Side-chain substitutions in a nanobody against an addiction module antitoxin

The target was an addiction module antitoxin.

Target sequence: MESMKLLKTLMSIKRLCVKYEIRVLKEYKKNYKKLTLKEKDLVDEIVYRLSNNETLERKYKDHKLKGEFKELRECHVKPDLLLIYQKQDDKLILTCINIGSHSELF

Starting nanobody sequence: EVQLVESGGGLVQPGGSLTLSCAASGFNFRRVFLAWYRQAPGKKRELVAGISFNGSTTYMDSVKGRFTISRDNAKNSVYLQMNSLRAEDTAVYYCAARGFLDFDSIYWGQGTLVTVSS

The two are predicted to dock like this:
Amino acid sequence: MESMKLLKTLMSIKRLCVKYEIRVLKEYKKNYKKLTLKEKDLVDEIVYRLSNNETLERKYKDHKLKGEFKELRECHVKPDLLLIYQKQDDKLILTCINIGSHSELF
Amino acid sequence: EVQLVESGGGLVQPGGSLTLSCAASGFNFRRVFLAWYRQAPGKKRELVAGISFNGSTTYMDSVKGRFTISRDNAKNSVYLQMNSLRAEDTAVYYCAARGFLDFDSIYWGQGTLVTVSS
């Protein structure tokens, strides 16, 4: 039993201790719903660490995208589960753009 | 399978105390919000207290100073210490869990009844 009020109320817990304001785009939300519980936990942890300006370990292959997407970054939550995000250091905003396999995103 | 099991409800006189417990199993979220909600007959379910994965807490105004939420990550449990109970605290109390950015999945316990009556 859930309502939008209950979800919004739960989200009102203060002091999440993040340095960057987290924003999520519609495509991210849509694809996030398809993830398994384990995958959701993995991506949430990475987003939390990035929102606190942490540098990820090499295995996550966190890097800038090239060409027309050069303002965006990609990291590998799993070998074929990619997080596409933007980190605006001047505004302290971290935006989750999309999540999915390489073929789903590119 | 995700399970949340509440215990500790019962009948208590005004001014009394109860401790509610909730044991969670079936998920391994590092960043999970835990909360107690309550629902009185004919009323909407409302947030009583919440606790974030970093220990930060929030309380509804009417319970501040009387109720304390806490969590024990080693036991995967959340607690609600209820003191100075009043008749208006009578309700079914529910334990709830939700992942950090998961808006679509909130897990509920079955509820435990707290009755505050003379």

All structures and binding outcomes described here were computed, and none was measured in an experiment.

In round 1, the nanobody received Phe29 to Leu in its first binding loop, CDR1, and Asn54 to Asp in CDR2. Computed binding went up. The smaller leucine still rested against the target's Leu37 and Asp41. Position 54 had grazed target Leu16 and Cys17, and now lay near Arg15 and Leu16, where a negative charge may have complemented the arginine. Both substitutions entered the working design, the best variant so far.

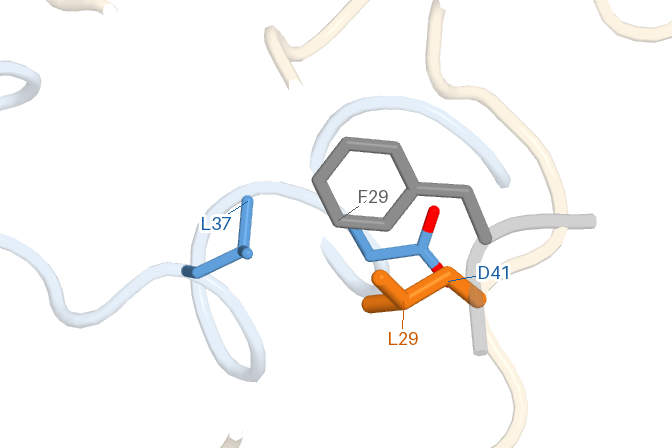
Phe29 to Leu beside target Leu37 and Asp41, with the old side chain gray, the new one orange and target residues blue. These views use one predicted model apiece and draw its polar contacts as dashes; the text goes by what most predictions agree on, which may be fewer bonds.

Round 2 combined Phe53 to Leu in CDR2 with Gly99 to Arg in CDR3, and computed binding stayed about level. Leucine preserved the ring's contacts with target Leu16 and Tyr48. Where glycine had offered almost nothing, arginine lay against target Lys40 and formed salt bridges with Asp41 and Asp44. However, the pose shifted and the nanobody's Phe27 lost contacts, perhaps offsetting that gain. The working design was unchanged.

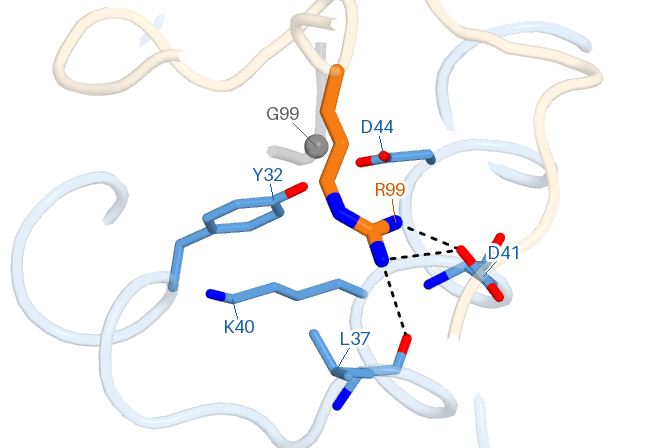
Gly99 to Arg, with target Lys40, Asp41 and Asp44.

Round 3 paired Gly99 to Arg with Ser105 to Thr, also in CDR3. Computed binding rose. Arg99 again met target Lys40 and paired with Asp41, while position 105 gave up its faint contact with Lys40. As the nanobody resettled, its Asn28 gained a hydrogen bond to target Asp41, and its Asp54 one to the backbone of target Cys17. The new charge pair plausibly helped, although its effect was not isolated. Both substitutions were carried forward.

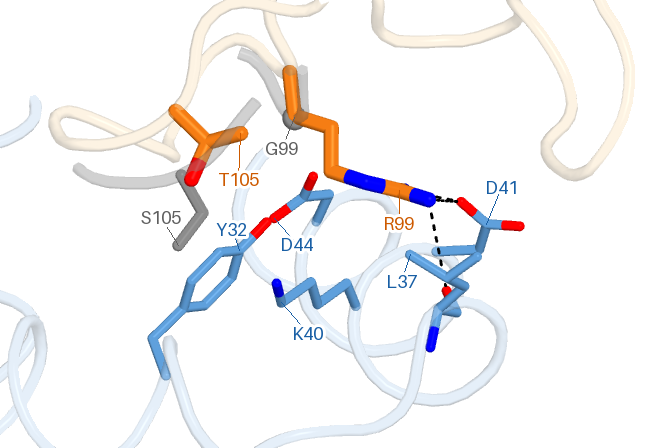
Gly99 to Arg and Ser105 to Thr, with target Lys40, Asp41 and Asp44.

With Gly26 to Arg in CDR1 and Phe100 to Lys in CDR3, round 4 sent computed binding sharply down. Gly26 had only skimmed target Leu37, but Phe100 had nestled among the target's Leu16, Asp44 and Tyr48. The variant could not be placed reliably, so its contacts were unknown. Putting a charge in place of a ring at that partly hydrophobic site was a likely cause. Neither change was kept.

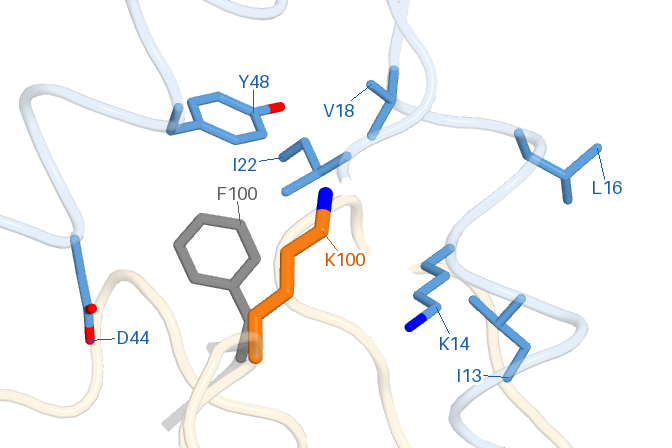
Phe100 to Lys, with target Leu16, Ile22, Asp44 and Tyr48.

Round 5 changed Arg99 to Phe and Asp102 to Trp, both in CDR3. Computed binding fell steeply, and the pair was dropped. No dependable model of the complex emerged. Phenylalanine could not have maintained the salt bridge to target Asp41, and tryptophan may have been too bulky where aspartate had touched target Tyr32.

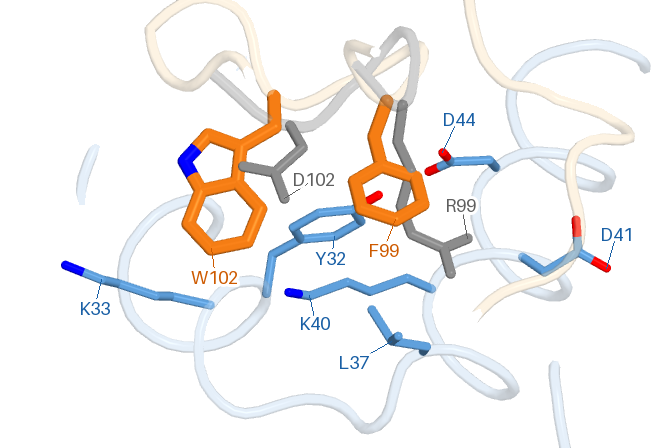
Arg99 to Phe and Asp102 to Trp, with target Tyr32, Lys40 and Asp41.

After Ser56 to Glu in CDR2 and Ala97 to Tyr at the base of CDR3, computed binding went down in round 6. Glutamate, like serine, only brushed target Arg15 and formed no salt bridge. Tyrosine just reached target Met11, whereas alanine had had no consistent partner. These contacts did not explain the decline, and the working design stood.

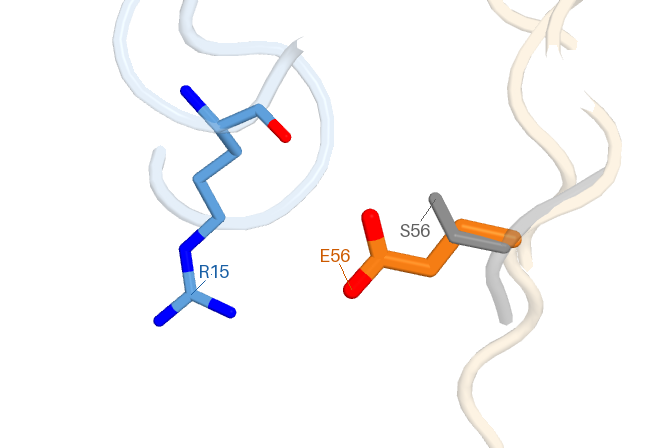
Ser56 to Glu beside target Arg15.

Round 7 introduced Phe33 to Arg in CDR1 and Arg98 to Asn in CDR3, which lowered computed binding. Phe33 had covered the target's Met11, Ser12, Ile13 and Leu16, while arginine met only Leu10 and Met11. Asn98 touched target Leu7 and Leu10 but lacked its predecessor's hydrogen bond to the Met11 backbone. This largely nonpolar patch probably suited a ring better than a charge, and new contacts from the nanobody's framework did not compensate. Both changes were discarded.

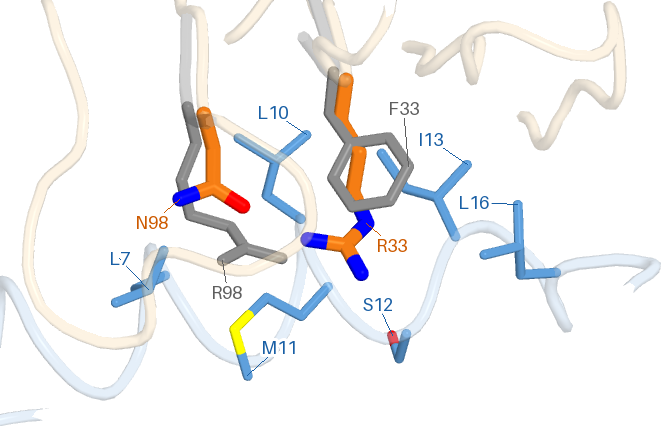
Phe33 to Arg and Arg98 to Asn, with target Leu7, Leu10, Met11 and Leu16.

In round 8, CDR2 received Phe53 to Tyr and Ser56 to Ile. Computed binding dropped a long way. Tyrosine retained target Tyr48 but lost Leu16, and isoleucine lost serine's light touch on Arg15. The pose moved, separating the nanobody's Phe33 from target Met11 and Leu16. The added hydroxyl may have been poorly accommodated beside leucine, though either substitution could have been responsible. Neither was retained.

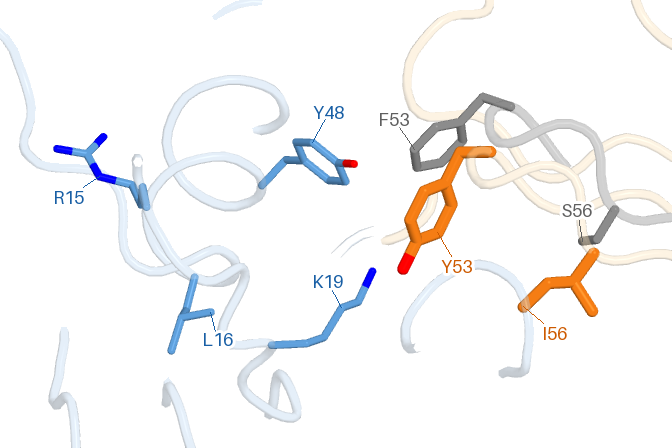
Phe53 to Tyr and Ser56 to Ile, with target Arg15, Leu16 and Tyr48.

Arg30 to Leu in CDR1 and Arg99 to Glu followed in round 9, and computed binding went far down. The arginines had formed salt bridges with target Glu45 and Asp41, respectively. The variant had no trustworthy placement, but it removed both positive charges and presumably presented an acid to an acidic surface. The working design kept its arginines.

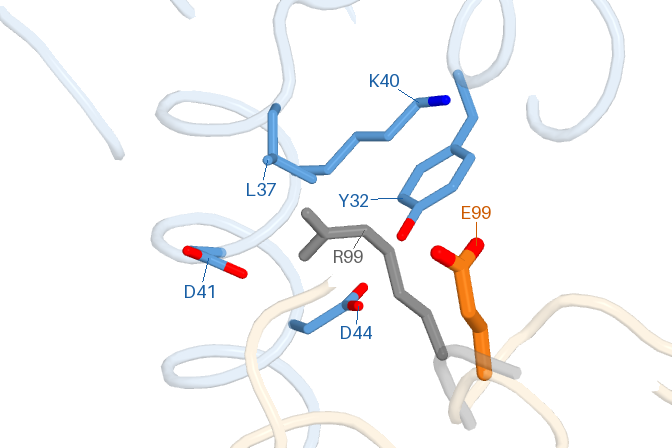
Arg99 to Glu, with target Lys40, Asp41 and Asp44.

Round 10 tested Gly26 to Glu together with Phe103 to Tyr in CDR3. Computed binding declined. Position 26 remained at the fringe, near target Leu37. Phe103 had lain against target Ile13, Val24 and Lys29, whereas the more polar tyrosine met Met11 and Val24. The accompanying shift cost the hydrogen bonds from the nanobody's Asn28 and Arg98, which may account for the result. The pair was set aside.

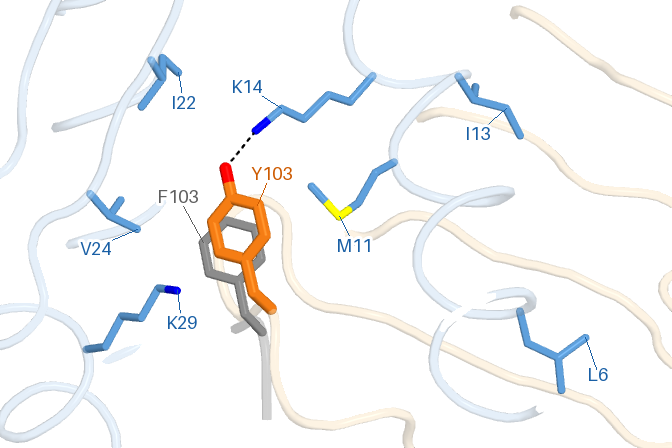
Phe103 to Tyr, with target Met11, Ile13, Val24 and Lys29.

In round 11, Ala97 to Glu and Arg99 to Thr brought a large fall in computed binding and were not adopted. The bound arrangement was too uncertain to interpret. Ala97 had had no regular contact to lose, but threonine could not reproduce arginine's salt bridge to target Asp41. The extra acid may also have made CDR3 less compatible with that acidic helix.

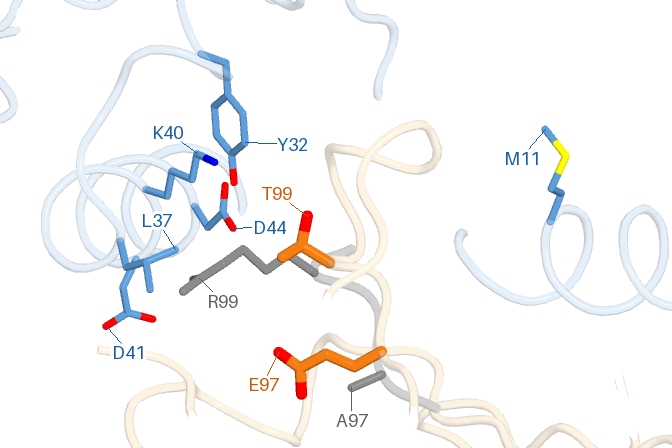
Arg99 to Thr and Ala97 to Glu, with target Met11, Asp41 and Asp44.

Round 12 joined Arg31 to Ile in CDR1 with Phe103 to Thr, and computed binding went down. Isoleucine touched target Asp44, Glu45 and Tyr48 but could not replace arginine's salt bridge to Glu45. Threonine exchanged the ring's partners for target Met11, and the pose shifted. The missing charge pair was one plausible cause. The working design remained as before.

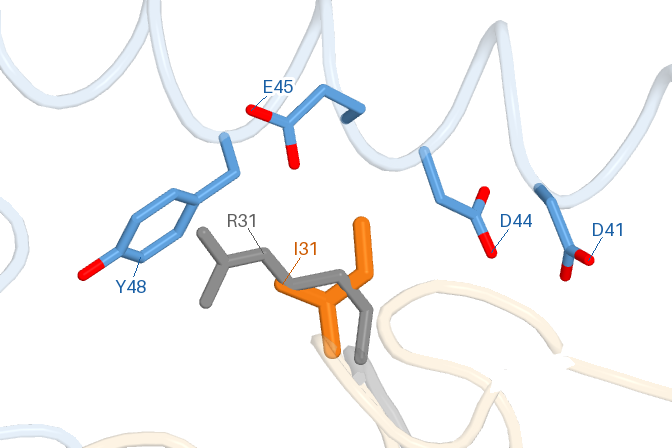
Arg31 to Ile, with target Asp44, Glu45 and Tyr48.

Ser52 to Thr in CDR2 and Phe100 to Pro made up round 13. Computed binding sank heavily. Position 52 merely traded a glancing contact with target Leu16 for one with Arg15. Proline retained target Leu16 but no longer reached Asp44 or Tyr48. Together with round 4, this suggested that position 100 needed a large hydrophobic side chain. Neither substitution went forward.

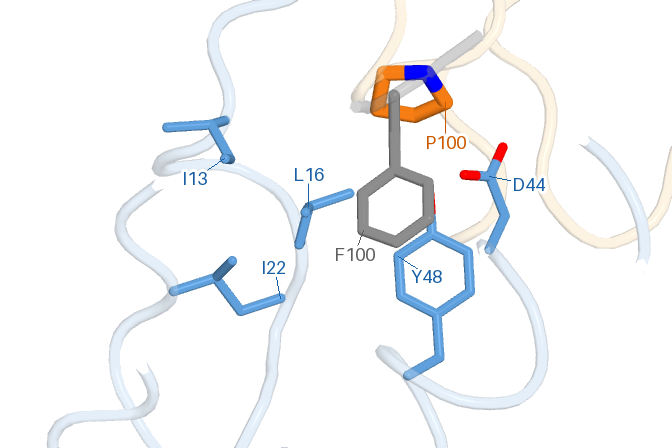
Phe100 to Pro, with target Leu16, Asp44 and Tyr48.

Round 14 changed Arg31 to Val and Arg99 to Glu. Computed binding went down by a wide margin, and the variant was rejected. Its position on the target could not be established, but the arginines that had paired with target Glu45 and Asp41 were gone. As in round 9, lost attraction and added repulsion offered a reasonable explanation.

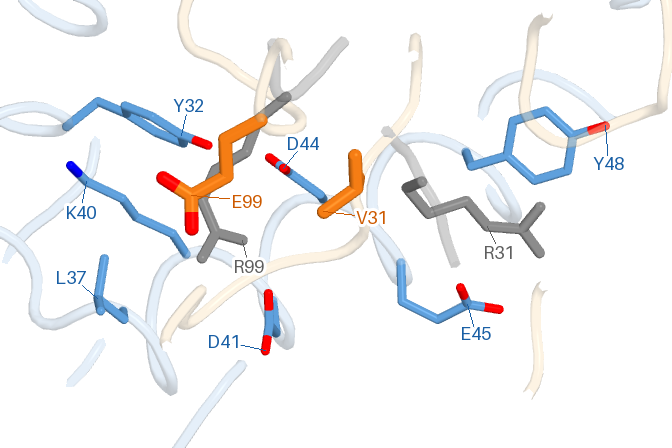
Arg99 to Glu and Arg31 to Val, laid onto the working design's pose, with target Asp41, Asp44, Glu45 and Tyr48.

Round 15 combined Phe53 to Leu with Phe103 to Pro, and computed binding went up. Leucine held on to target Leu16 and Tyr48, while proline left target Ile13, Val24 and Lys29 for Met11. In the shifted pose, the nanobody's Phe33 gained target Leu10, and the backbone of its framework Leu47 formed a hydrogen bond with target Ser3, although some other hydrogen bonds were lost. Threonine at 103 had also met Met11 in a variant that fared worse, so proline's restriction of the loop may have mattered more than that contact. Both substitutions joined the working design.

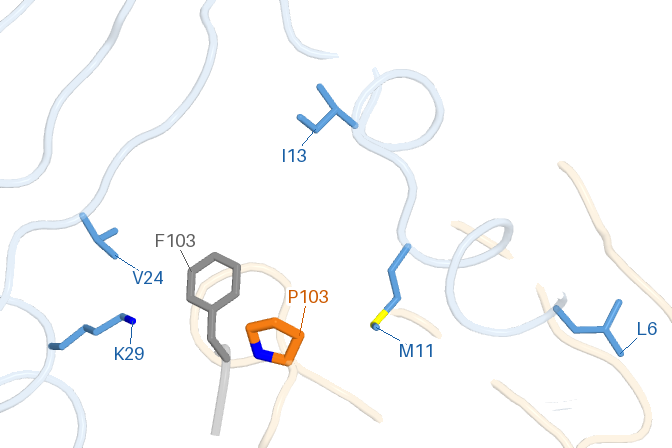
Phe103 to Pro, with target Met11, Ile13, Val24 and Lys29.

In round 16, Arg31 to Ile and Ser52 to Thr drove computed binding sharply down. Isoleucine lay against target Asp44 and Glu45, without the salt bridge or the Tyr48 contact. Ser52 had by now acquired a hydrogen bond to the backbone of target Leu10 and a contact with Arg15, and the branched threonine met Ile13 instead. Losses at both positions probably contributed, and neither change was kept.

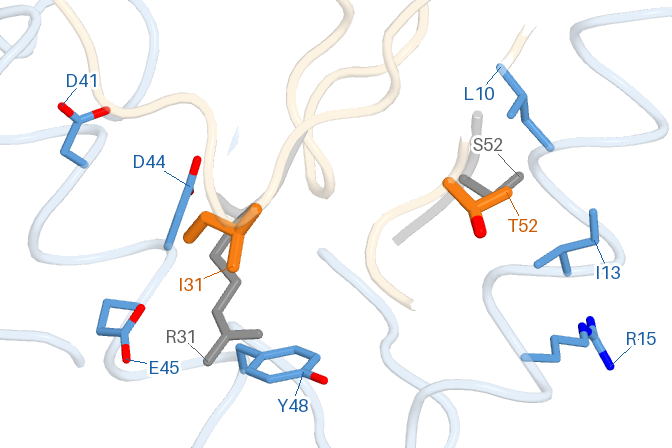
Arg31 to Ile and Ser52 to Thr, with target Leu10, Arg15, Glu45 and Tyr48.

The best design overall came from round 15, and its computed binding was far above that of the start. It carried Phe29 to Leu, Phe53 to Leu, Asn54 to Asp, Gly99 to Arg, Phe103 to Pro and Ser105 to Thr, and its interface was predicted with confidence.

Final sequence: EVQLVESGGGLVQPGGSLTLSCAASGFNLRRVFLAWYRQAPGKKRELVAGISLDGSTTYMDSVKGRFTISRDNAKNSVYLQMNSLRAEDTAVYYCAARRFLDPDTIYWGQGTLVTVSS

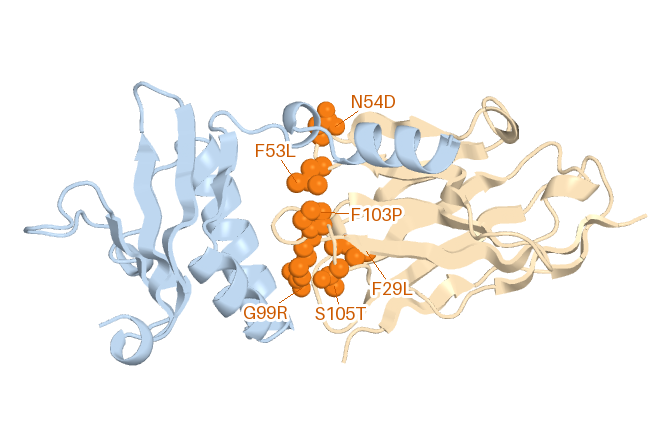
The whole final complex, with the target pale blue, the nanobody pale orange and side chains that differ from the start as orange spheres.

Because substitutions came in pairs, preferences at single positions remained inferences. The predictions favored arginines at nanobody positions 31 and 99, facing the target's acidic Asp41, Asp44 and Glu45. They also favored hydrophobic side chains: Phe100 and Leu53 against target Leu16 and Tyr48, and Phe33 over target Leu10, Met11 and Leu16, with a compact proline at 103. Near target Arg15, the preferred nanobody residues were small and polar, namely Ser52, Asp54 and Ser56. The changes to avoid were removing either arginine, placing an acid at 99, replacing the ring at 33 or 100 with a charge or the latter with proline, and enlarging the serines of CDR2.